# Reshaping a nanobody against a CHC2 zinc finger protein

The target is a CHC2 zinc finger domain-containing protein from Bacteroidales, possibly just one domain of it. Nothing here has been tested at the bench: all structures and effects on binding are computed predictions.

Target sequence: MERTEIDAMRHIPLADFLARLGHEPVRRSGNELWYRAPYRNERTPSFRVNVAKQLWYDFGTGKGGDIFTLAGEFIGSNDFMEQVKFIAETANMPMPVPEVSKPTFLPKPSEPAFEGVEA

Starting nanobody: QVQLQESGGGLVQPGGSLRLSCAASGRLSSNYVTSWFRQAPGKEREFVAVADFRAGLTFYADSVQGRFTVSRDDAKNTVYLQMNSLKPEDTAVYYCAITDFDRGFRRSTYWGQGTQVTVSA

Backbone model:
Amino acid sequence: MERTEIDAMRHIPLADFLARLGHEPVRRSGNELWYRAPYRNERTPSFRVNVAKQLWYDFGTGKGGDIFTLAGEFIGSNDFMEQVKFIAETANMPMPVPEVSKPTFLPKPSEPAFEGVEA
Amino acid sequence: QVQLQESGGGLVQPGGSLRLSCAASGRLSSNYVTSWFRQAPGKEREFVAVADFRAGLTFYADSVQGRFTVSRDDAKNTVYLQMNSLKPEDTAVYYCAITDFDRGFRRSTYWGQGTQVTVSA
């Protein structure tokens, strides 16, 4: 997996990603955008994006994260490469090619940690 | 370390009112969001309301819109759920949760223990 391509996906604004998937915020307050949860059948605006931190939180489920975990909710998968494929298709980006058999001496690039401790 | 204590539940007749309290026993930042949930026996947890008091925004589930109101008393470090025009389908254990977004480099979510609300004749 090319680190540069993964880093580029981290810089896609969550609101732009959601707009490409047909979701617009119902309310804005400062750096916070409120949505009806885009991946579950909830009519109440219980999902929030912070545009400065590029993190989302779903107050209906207690889940949150970055663009990769959000992709995971849309496709029902915790598989990072499936999440990357969905992002690439949604954003019209080239699909990153996995580094097959290449040894790594560092942990794989990771999403930012969730802010705070999940209950 | 924040702990939440719910109170104010009980038995009430249809059409009655109750006010639930969620008292925090620790320091919260100025940037927290309060959520209310409920769970009836054998059912999935249901979202009731979310409030971002700093932004002046509150959203309610359709099933409670117009009947329930979220508020707070900063001096008492307490949030409230006012429940009016109660119906038998409102019977559940009610939970408050507070997500504090400015506690260091990580957000923290705190849960109350739950308080029983029973609406029956």

Residues are numbered sequentially along each chain, not by an antibody scheme.

The starting nanobody sits against the target's strands and neighboring loops. Binder Val33, Phe47, Val50, Thr99 and Phe101 surround target Phe59. The binder has its own Phe59, in CDR2, which rests on target Trp34 and Pro45. In CDR3, Phe101, Arg107 and Thr109 meet target Tyr57. Two salt bridges join binder Asp52 to target Arg48 and binder Asp62 to target Arg43.

Each mutant is compared with the parent sequence, meaning the best design so far. All replacements are in the binder.

## R103E

Would ordering R103E give me a better binder than I have now?

Result: Yes, a better binder is predicted, and it becomes the parent sequence. In CDR3, Arg103 has no stable contact, whereas Glu103 grazes target Lys53, and the backbone of binder Gly104 gains a hydrogen bond to that lysine. Reversing the charge plausibly lets the loop approach it.

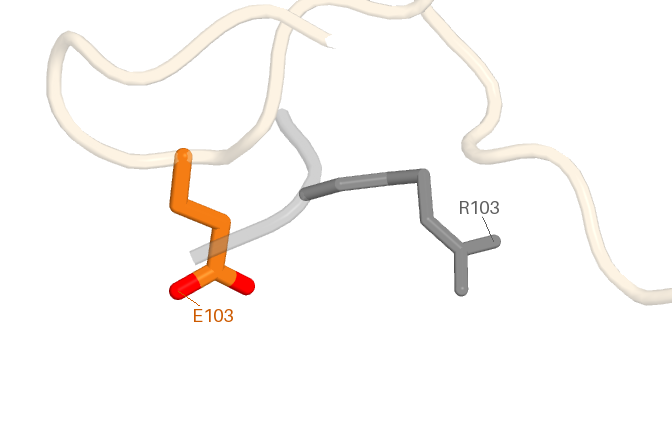
R103E, with the old side chain gray and the new one orange; target residues, blue in the close-ups, are too distant to appear here. These views use one predicted model apiece and draw its polar contacts as dashes; the description keeps to bonds found in a majority of the models.

## S35Q and V50F

What is the expected effect of S35Q with V50F on binding?

Result: They are expected to diminish binding greatly, and the mutant cannot be placed reliably. In the parent sequence, Ser35 in CDR1 brushes target Phe59, and Val50 in CDR2 lies against target Trp34 and Phe59. Both replacements add bulk, so crowding is a possible cause.

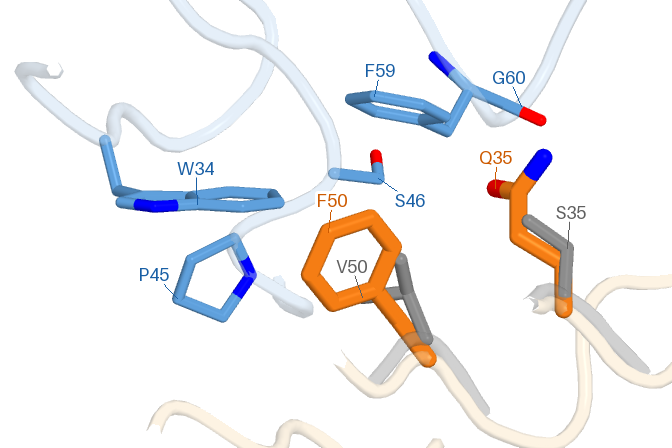
V50F and S35Q on the earlier pose, near target Trp34 and Phe59.

## F59V and R107K

If F59V and R107K were the only differences from the parent sequence, would predicted binding remain the same?

Result: No, predicted binding drops sharply, with no dependable pose. Valine offers less surface than the ring that covers target Trp34 and Pro45, while lysine lacks the flat guanidinium group of the arginine beside target Tyr57. Either change could be responsible.

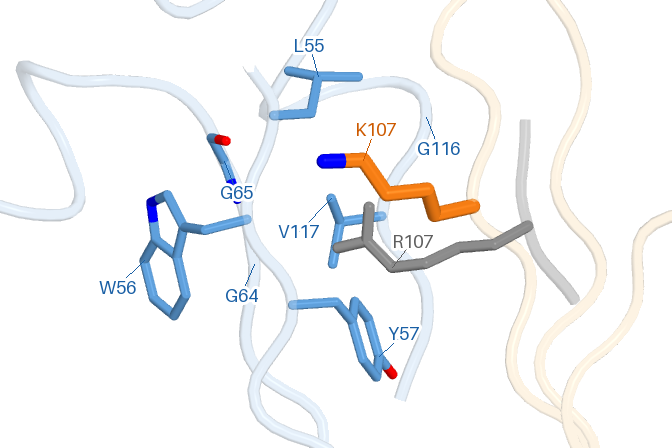
R107K near target Leu55, Trp56 and Tyr57.

## L57R, E103Q and F105S

Is the L57R, E103Q, F105S mutant predicted to bind more weakly than the parent sequence, or more strongly?

Result: Far more weakly, by prediction, and its position on the target is uncertain. Leu57 in CDR2 lies along target Arg27, where another arginine could be repelled. Gln103 gives up the negative charge near target Lys53, and Ser105 removes a ring that rests on target Lys53 and Leu55.

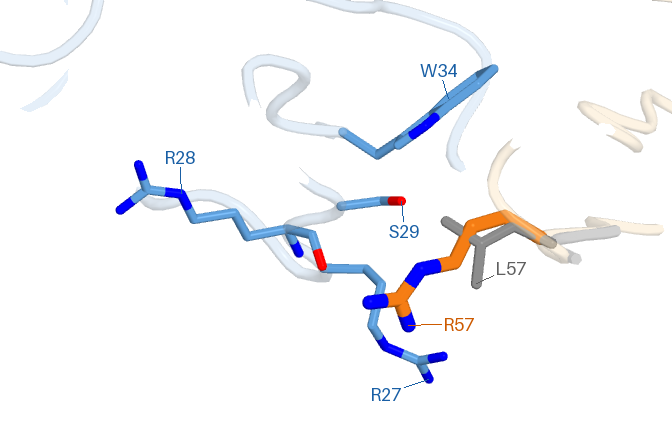
L57R on the earlier pose, near target Arg27 and Trp34.

## F59S and T99R

How is binding affected by F59S and T99R?

Result: Very negatively, by prediction, and no convincing complex emerges. Serine is too small to replace the ring on target Trp34 and Pro45. Thr99 in CDR3 fits against target Tyr57 and Phe59, where a long, charged arginine may lack room.

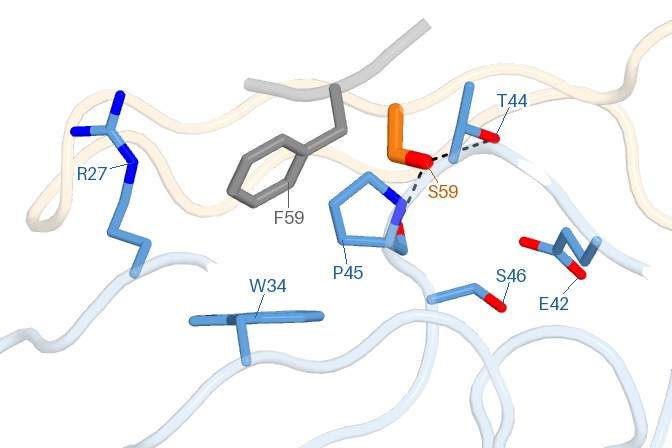
F59S near target Trp34 and Pro45.

## S35D and L57F

Would ordering S35D with L57F give me a better binder?

Result: No, a much worse one is predicted, with no reliable placement. Asp35 may bury a charge beside target Phe59, which the serine touches lightly. Phe57 puts a rigid ring where leucine meets target Arg27. Their effects cannot be separated.

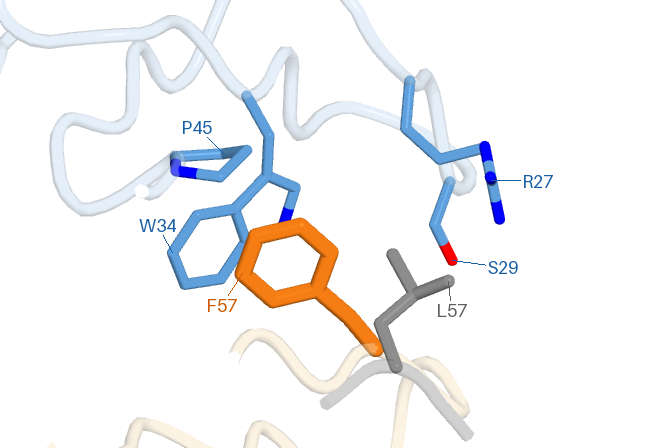
L57F on the earlier pose, near target Arg27 and Trp34.

## V50L, F59E and G104L

What is the expected effect of V50L, F59E and G104L?

Result: They are expected to diminish binding severely, leaving the pose unresolved. Leu50 enlarges a side chain lodged against target Trp34 and Phe59, and Glu59 brings charge to the nonpolar surface of target Trp34 and Pro45. Leu104 might disturb the backbone hydrogen bond to target Lys53.

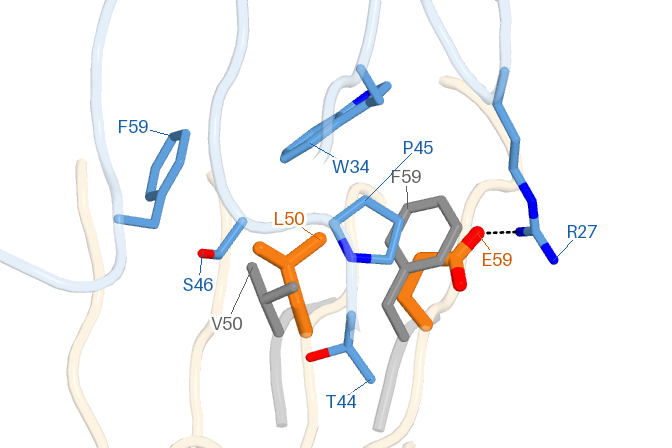
F59E and V50L near target Trp34, Pro45 and Phe59.

## F101T, F105L and T109I

With only F101T, F105L and T109I changed, would modelled binding remain the same?

Result: No, it is predicted to decrease. Phe101 lies against target Arg48, Tyr57 and Phe59, but threonine only skims Arg48. Leu105 keeps target Leu55 and loses Lys53. Ile109 has no hydroxyl to continue the hydrogen bond to target Tyr57, and the bond from binder Gly104 to target Lys53 also disappears. A thinner CDR3 interface probably explains the decline.

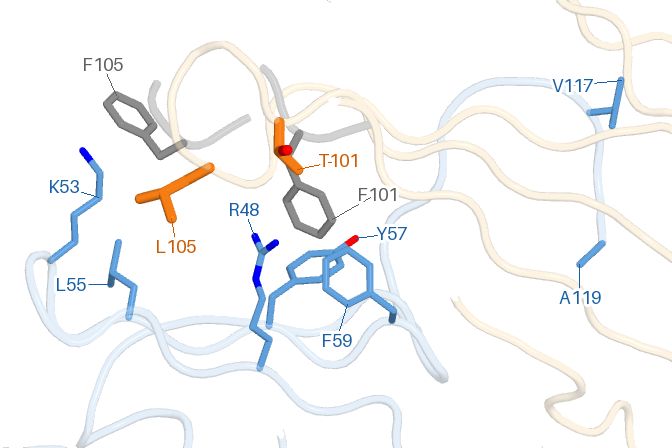
F105L and F101T near target Arg48, Leu55, Tyr57 and Phe59.

## A55V, F105L and R107K

Is the A55V, F105L, R107K mutant expected to bind more weakly or more strongly?

Result: Much more weakly, the prediction suggests. Val55 in CDR2 makes fuller contact with target Ser29 than alanine does, and Lys107 stays on target Tyr57, but Leu105 has only a faint hold on target Lys53 and Leu55. Binder Asp52 leaves target Trp34, while binder Arg54 gains a salt bridge to target Glu32 and comes near the like-charged target Arg48. These mixed shifts do not readily explain so large a loss.

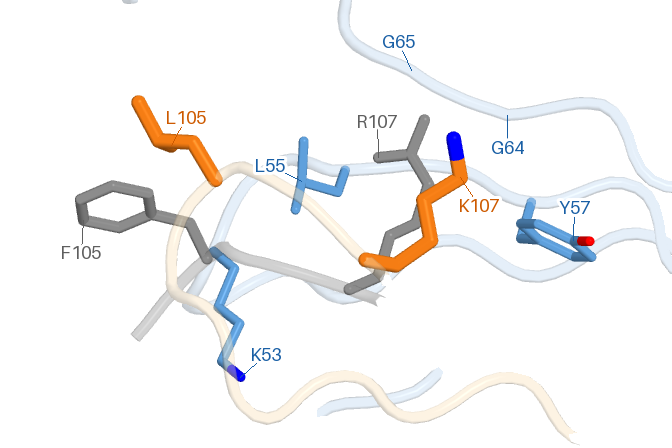
F105L and R107K near target Lys53, Leu55 and Tyr57.

## A55D and F59Y

How is binding affected by A55D and F59Y?

Result: Very negatively, according to the prediction, which finds no trustworthy pose. Asp55 adds charge where alanine just reaches target Ser29. Tyr59 adds a hydroxyl to the ring on target Trp34 and Pro45. Either polar group might fit poorly, but the cause is unclear.

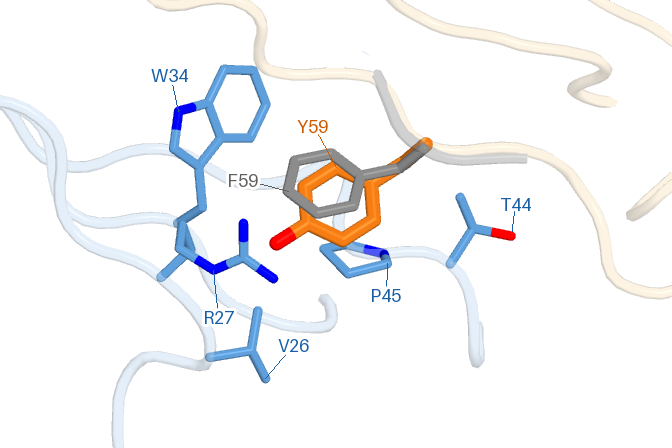
F59Y on the earlier pose, near target Arg27, Trp34 and Pro45.

## G104D, F105W and R106N

Would ordering G104D, F105W and R106N give me a better binder?

Result: Yes, a better binder is predicted, and all three enter the parent sequence. Asp104 forms a salt bridge with target Lys53, in place of glycine's backbone hydrogen bond. Where Phe105 reaches only target Lys53 and Leu55, Trp105 also covers Arg48, Asn50, Trp56 and Tyr57 and hydrogen-bonds to Glu32. Position 106 has no lasting contact before or after.

The broad indole and the charge pair probably outweigh a new closeness between binder Asp52 and the like-charged target Glu32, though no replacement is isolated.

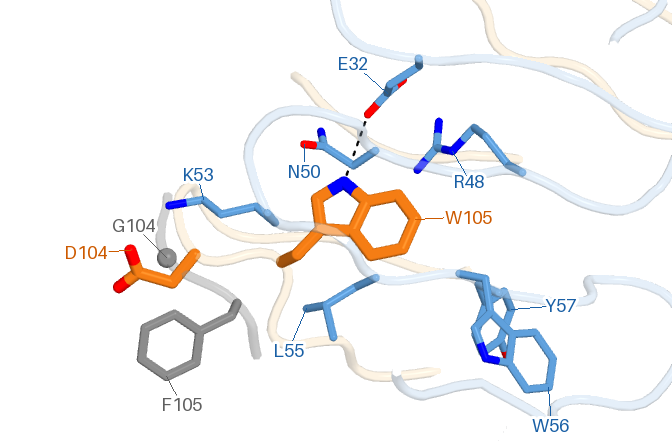
F105W and G104D near target Glu32, Arg48, Lys53 and Leu55.

## S35N, D52N and A55I

What is the expected effect of S35N, D52N and A55I?

Result: They are expected to diminish binding greatly, and the binder's placement becomes uncertain. Neutral Asn52 would ease repulsion from target Glu32 but cannot keep the salt bridge to target Arg48. Asn35 and Ile55 also enlarge small residues beside target Phe59 and Ser29, respectively.

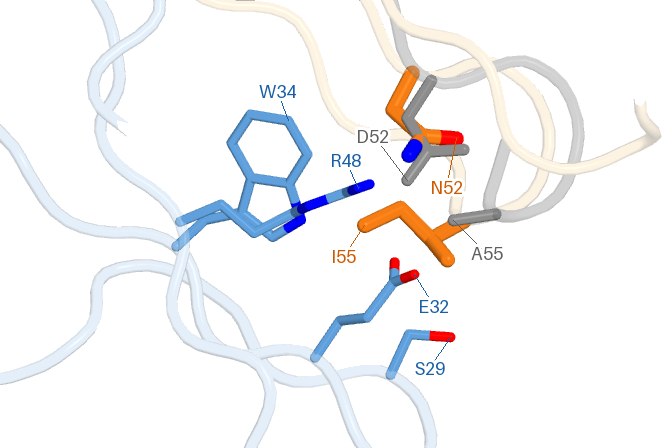
D52N and A55I near target Ser29, Glu32, Trp34 and Arg48.

## E103L and W105D

If E103L and W105D were the only differences, would computed binding remain the same?

Result: No, it is predicted to decrease. Leu103 grazes target Lys53 as glutamate does, though without the charge. Asp105 keeps only Lys53 from tryptophan's wide footprint and swaps the hydrogen bond to target Glu32 for a like-charge encounter. The contacts point mainly to position 105, without proving it.

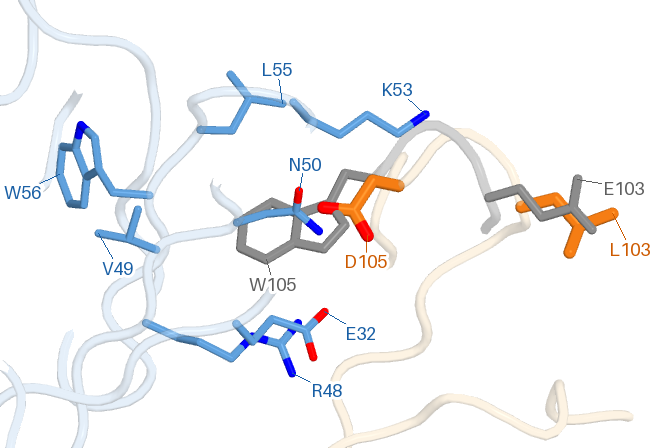
W105D and E103L near target Glu32, Lys53 and Leu55.

## D52F, E103D and T109V

Is the D52F, E103D, T109V mutant predicted to bind more weakly or more strongly?

Result: Far more weakly, as modelled, with no credible pose. Phe52 puts a bulky, uncharged ring where aspartate pairs with target Arg48 and touches Trp34. Asp103 shortens the reach toward target Lys53, and Val109 removes a hydroxyl near target Tyr57. Losing the salt bridge is a plausible contributor.

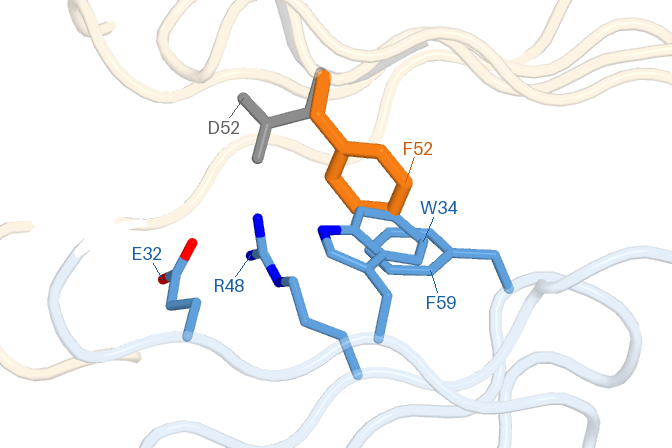
D52F on the earlier pose, near target Glu32, Trp34 and Arg48.

## R107P and S108T

How is binding affected by R107P and S108T?

Result: Positively, by prediction, and both join the parent sequence. Pro107 rests on target Tyr57 as arginine does, and neither serine nor threonine at 108 holds a steady contact. The contacts do not explain the gain, although proline may stiffen CDR3 in a useful shape.

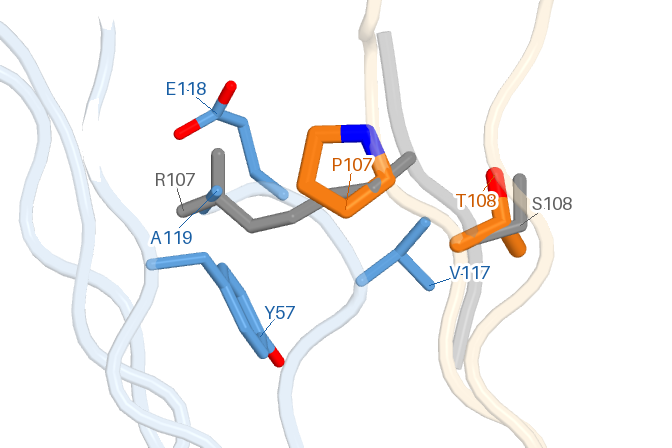
R107P and S108T near target Tyr57 and Val117.

## F59L

Would ordering F59L give me a better binder than I have now?

Result: No, an equivalent binder is predicted, so the parent sequence keeps Phe59. Leucine retains target Trp34 and Pro45 but loses Arg27. Binder Phe47 gains target Pro45, and binder Leu57 picks up target Trp34 as binder Asp52 leaves it. Binder Asp62 switches its salt bridge from target Arg43 to Arg36, and binder Asp104 loses its bridge to target Lys53. The shifts apparently balance, suggesting that an aromatic ring is not essential here.

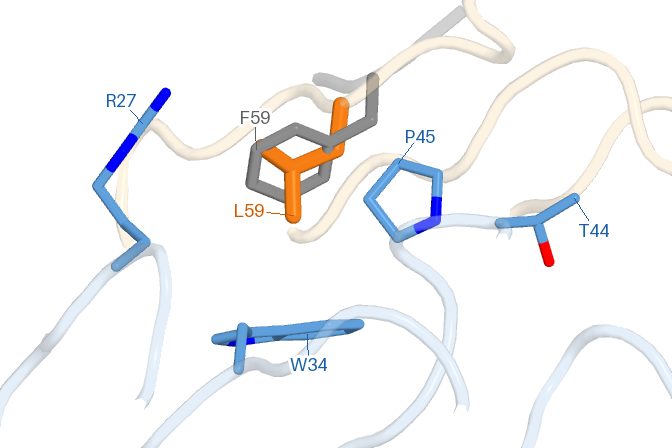
F59L near target Arg27, Trp34 and Pro45.

## The final design

The best design carries R103E, G104D, F105W, R106N, R107P and S108T, all in CDR3. It is predicted to bind far better than the start, and its interface is modelled with confidence.

Final sequence: QVQLQESGGGLVQPGGSLRLSCAASGRLSSNYVTSWFRQAPGKEREFVAVADFRAGLTFYADSVQGRFTVSRDDAKNTVYLQMNSLKPEDTAVYYCAITDFDEDWNPTTYWGQGTQVTVSA

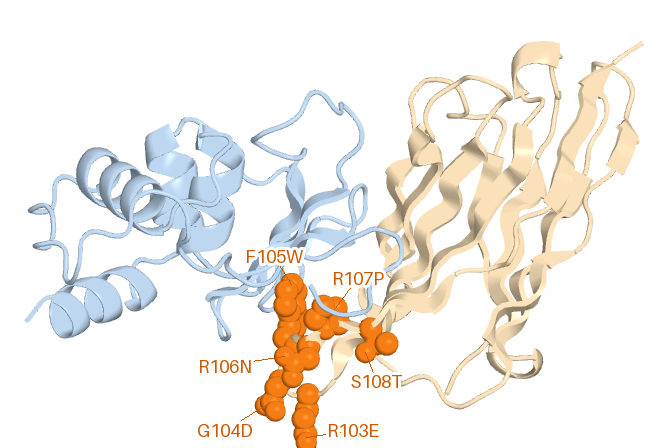
The final complex, with the target pale blue, the binder pale orange and the changed side chains as orange spheres.

## What this target wants from a binder

The predictions favor keeping the core around target Phe59 and Tyr57: binder Val33, Phe47, Val50, Thr99 and Phe101, with Thr109 hydrogen-bonding to Tyr57. Binder position 59 suits a sizeable hydrophobic residue, phenylalanine or leucine, against target Trp34 and Pro45.

Acidic side chains suit the target's basic ones: binder Asp52 for Arg48, Asp62 for Arg43, and Asp104, with Glu103 nearby, for Lys53. In CDR3, the favored design also has tryptophan at 105, for broad packing and a hydrogen bond to target Glu32, and proline at 107 against target Tyr57.

The predictions disfavor mutants that enlarge binder positions 35, 50, 55, 57 or 99, remove the charge at 52, shrink the rings at 101 or 105, or put a small or polar residue at 59. Each of those changes comes with other replacements, so these are cautions rather than individually established effects.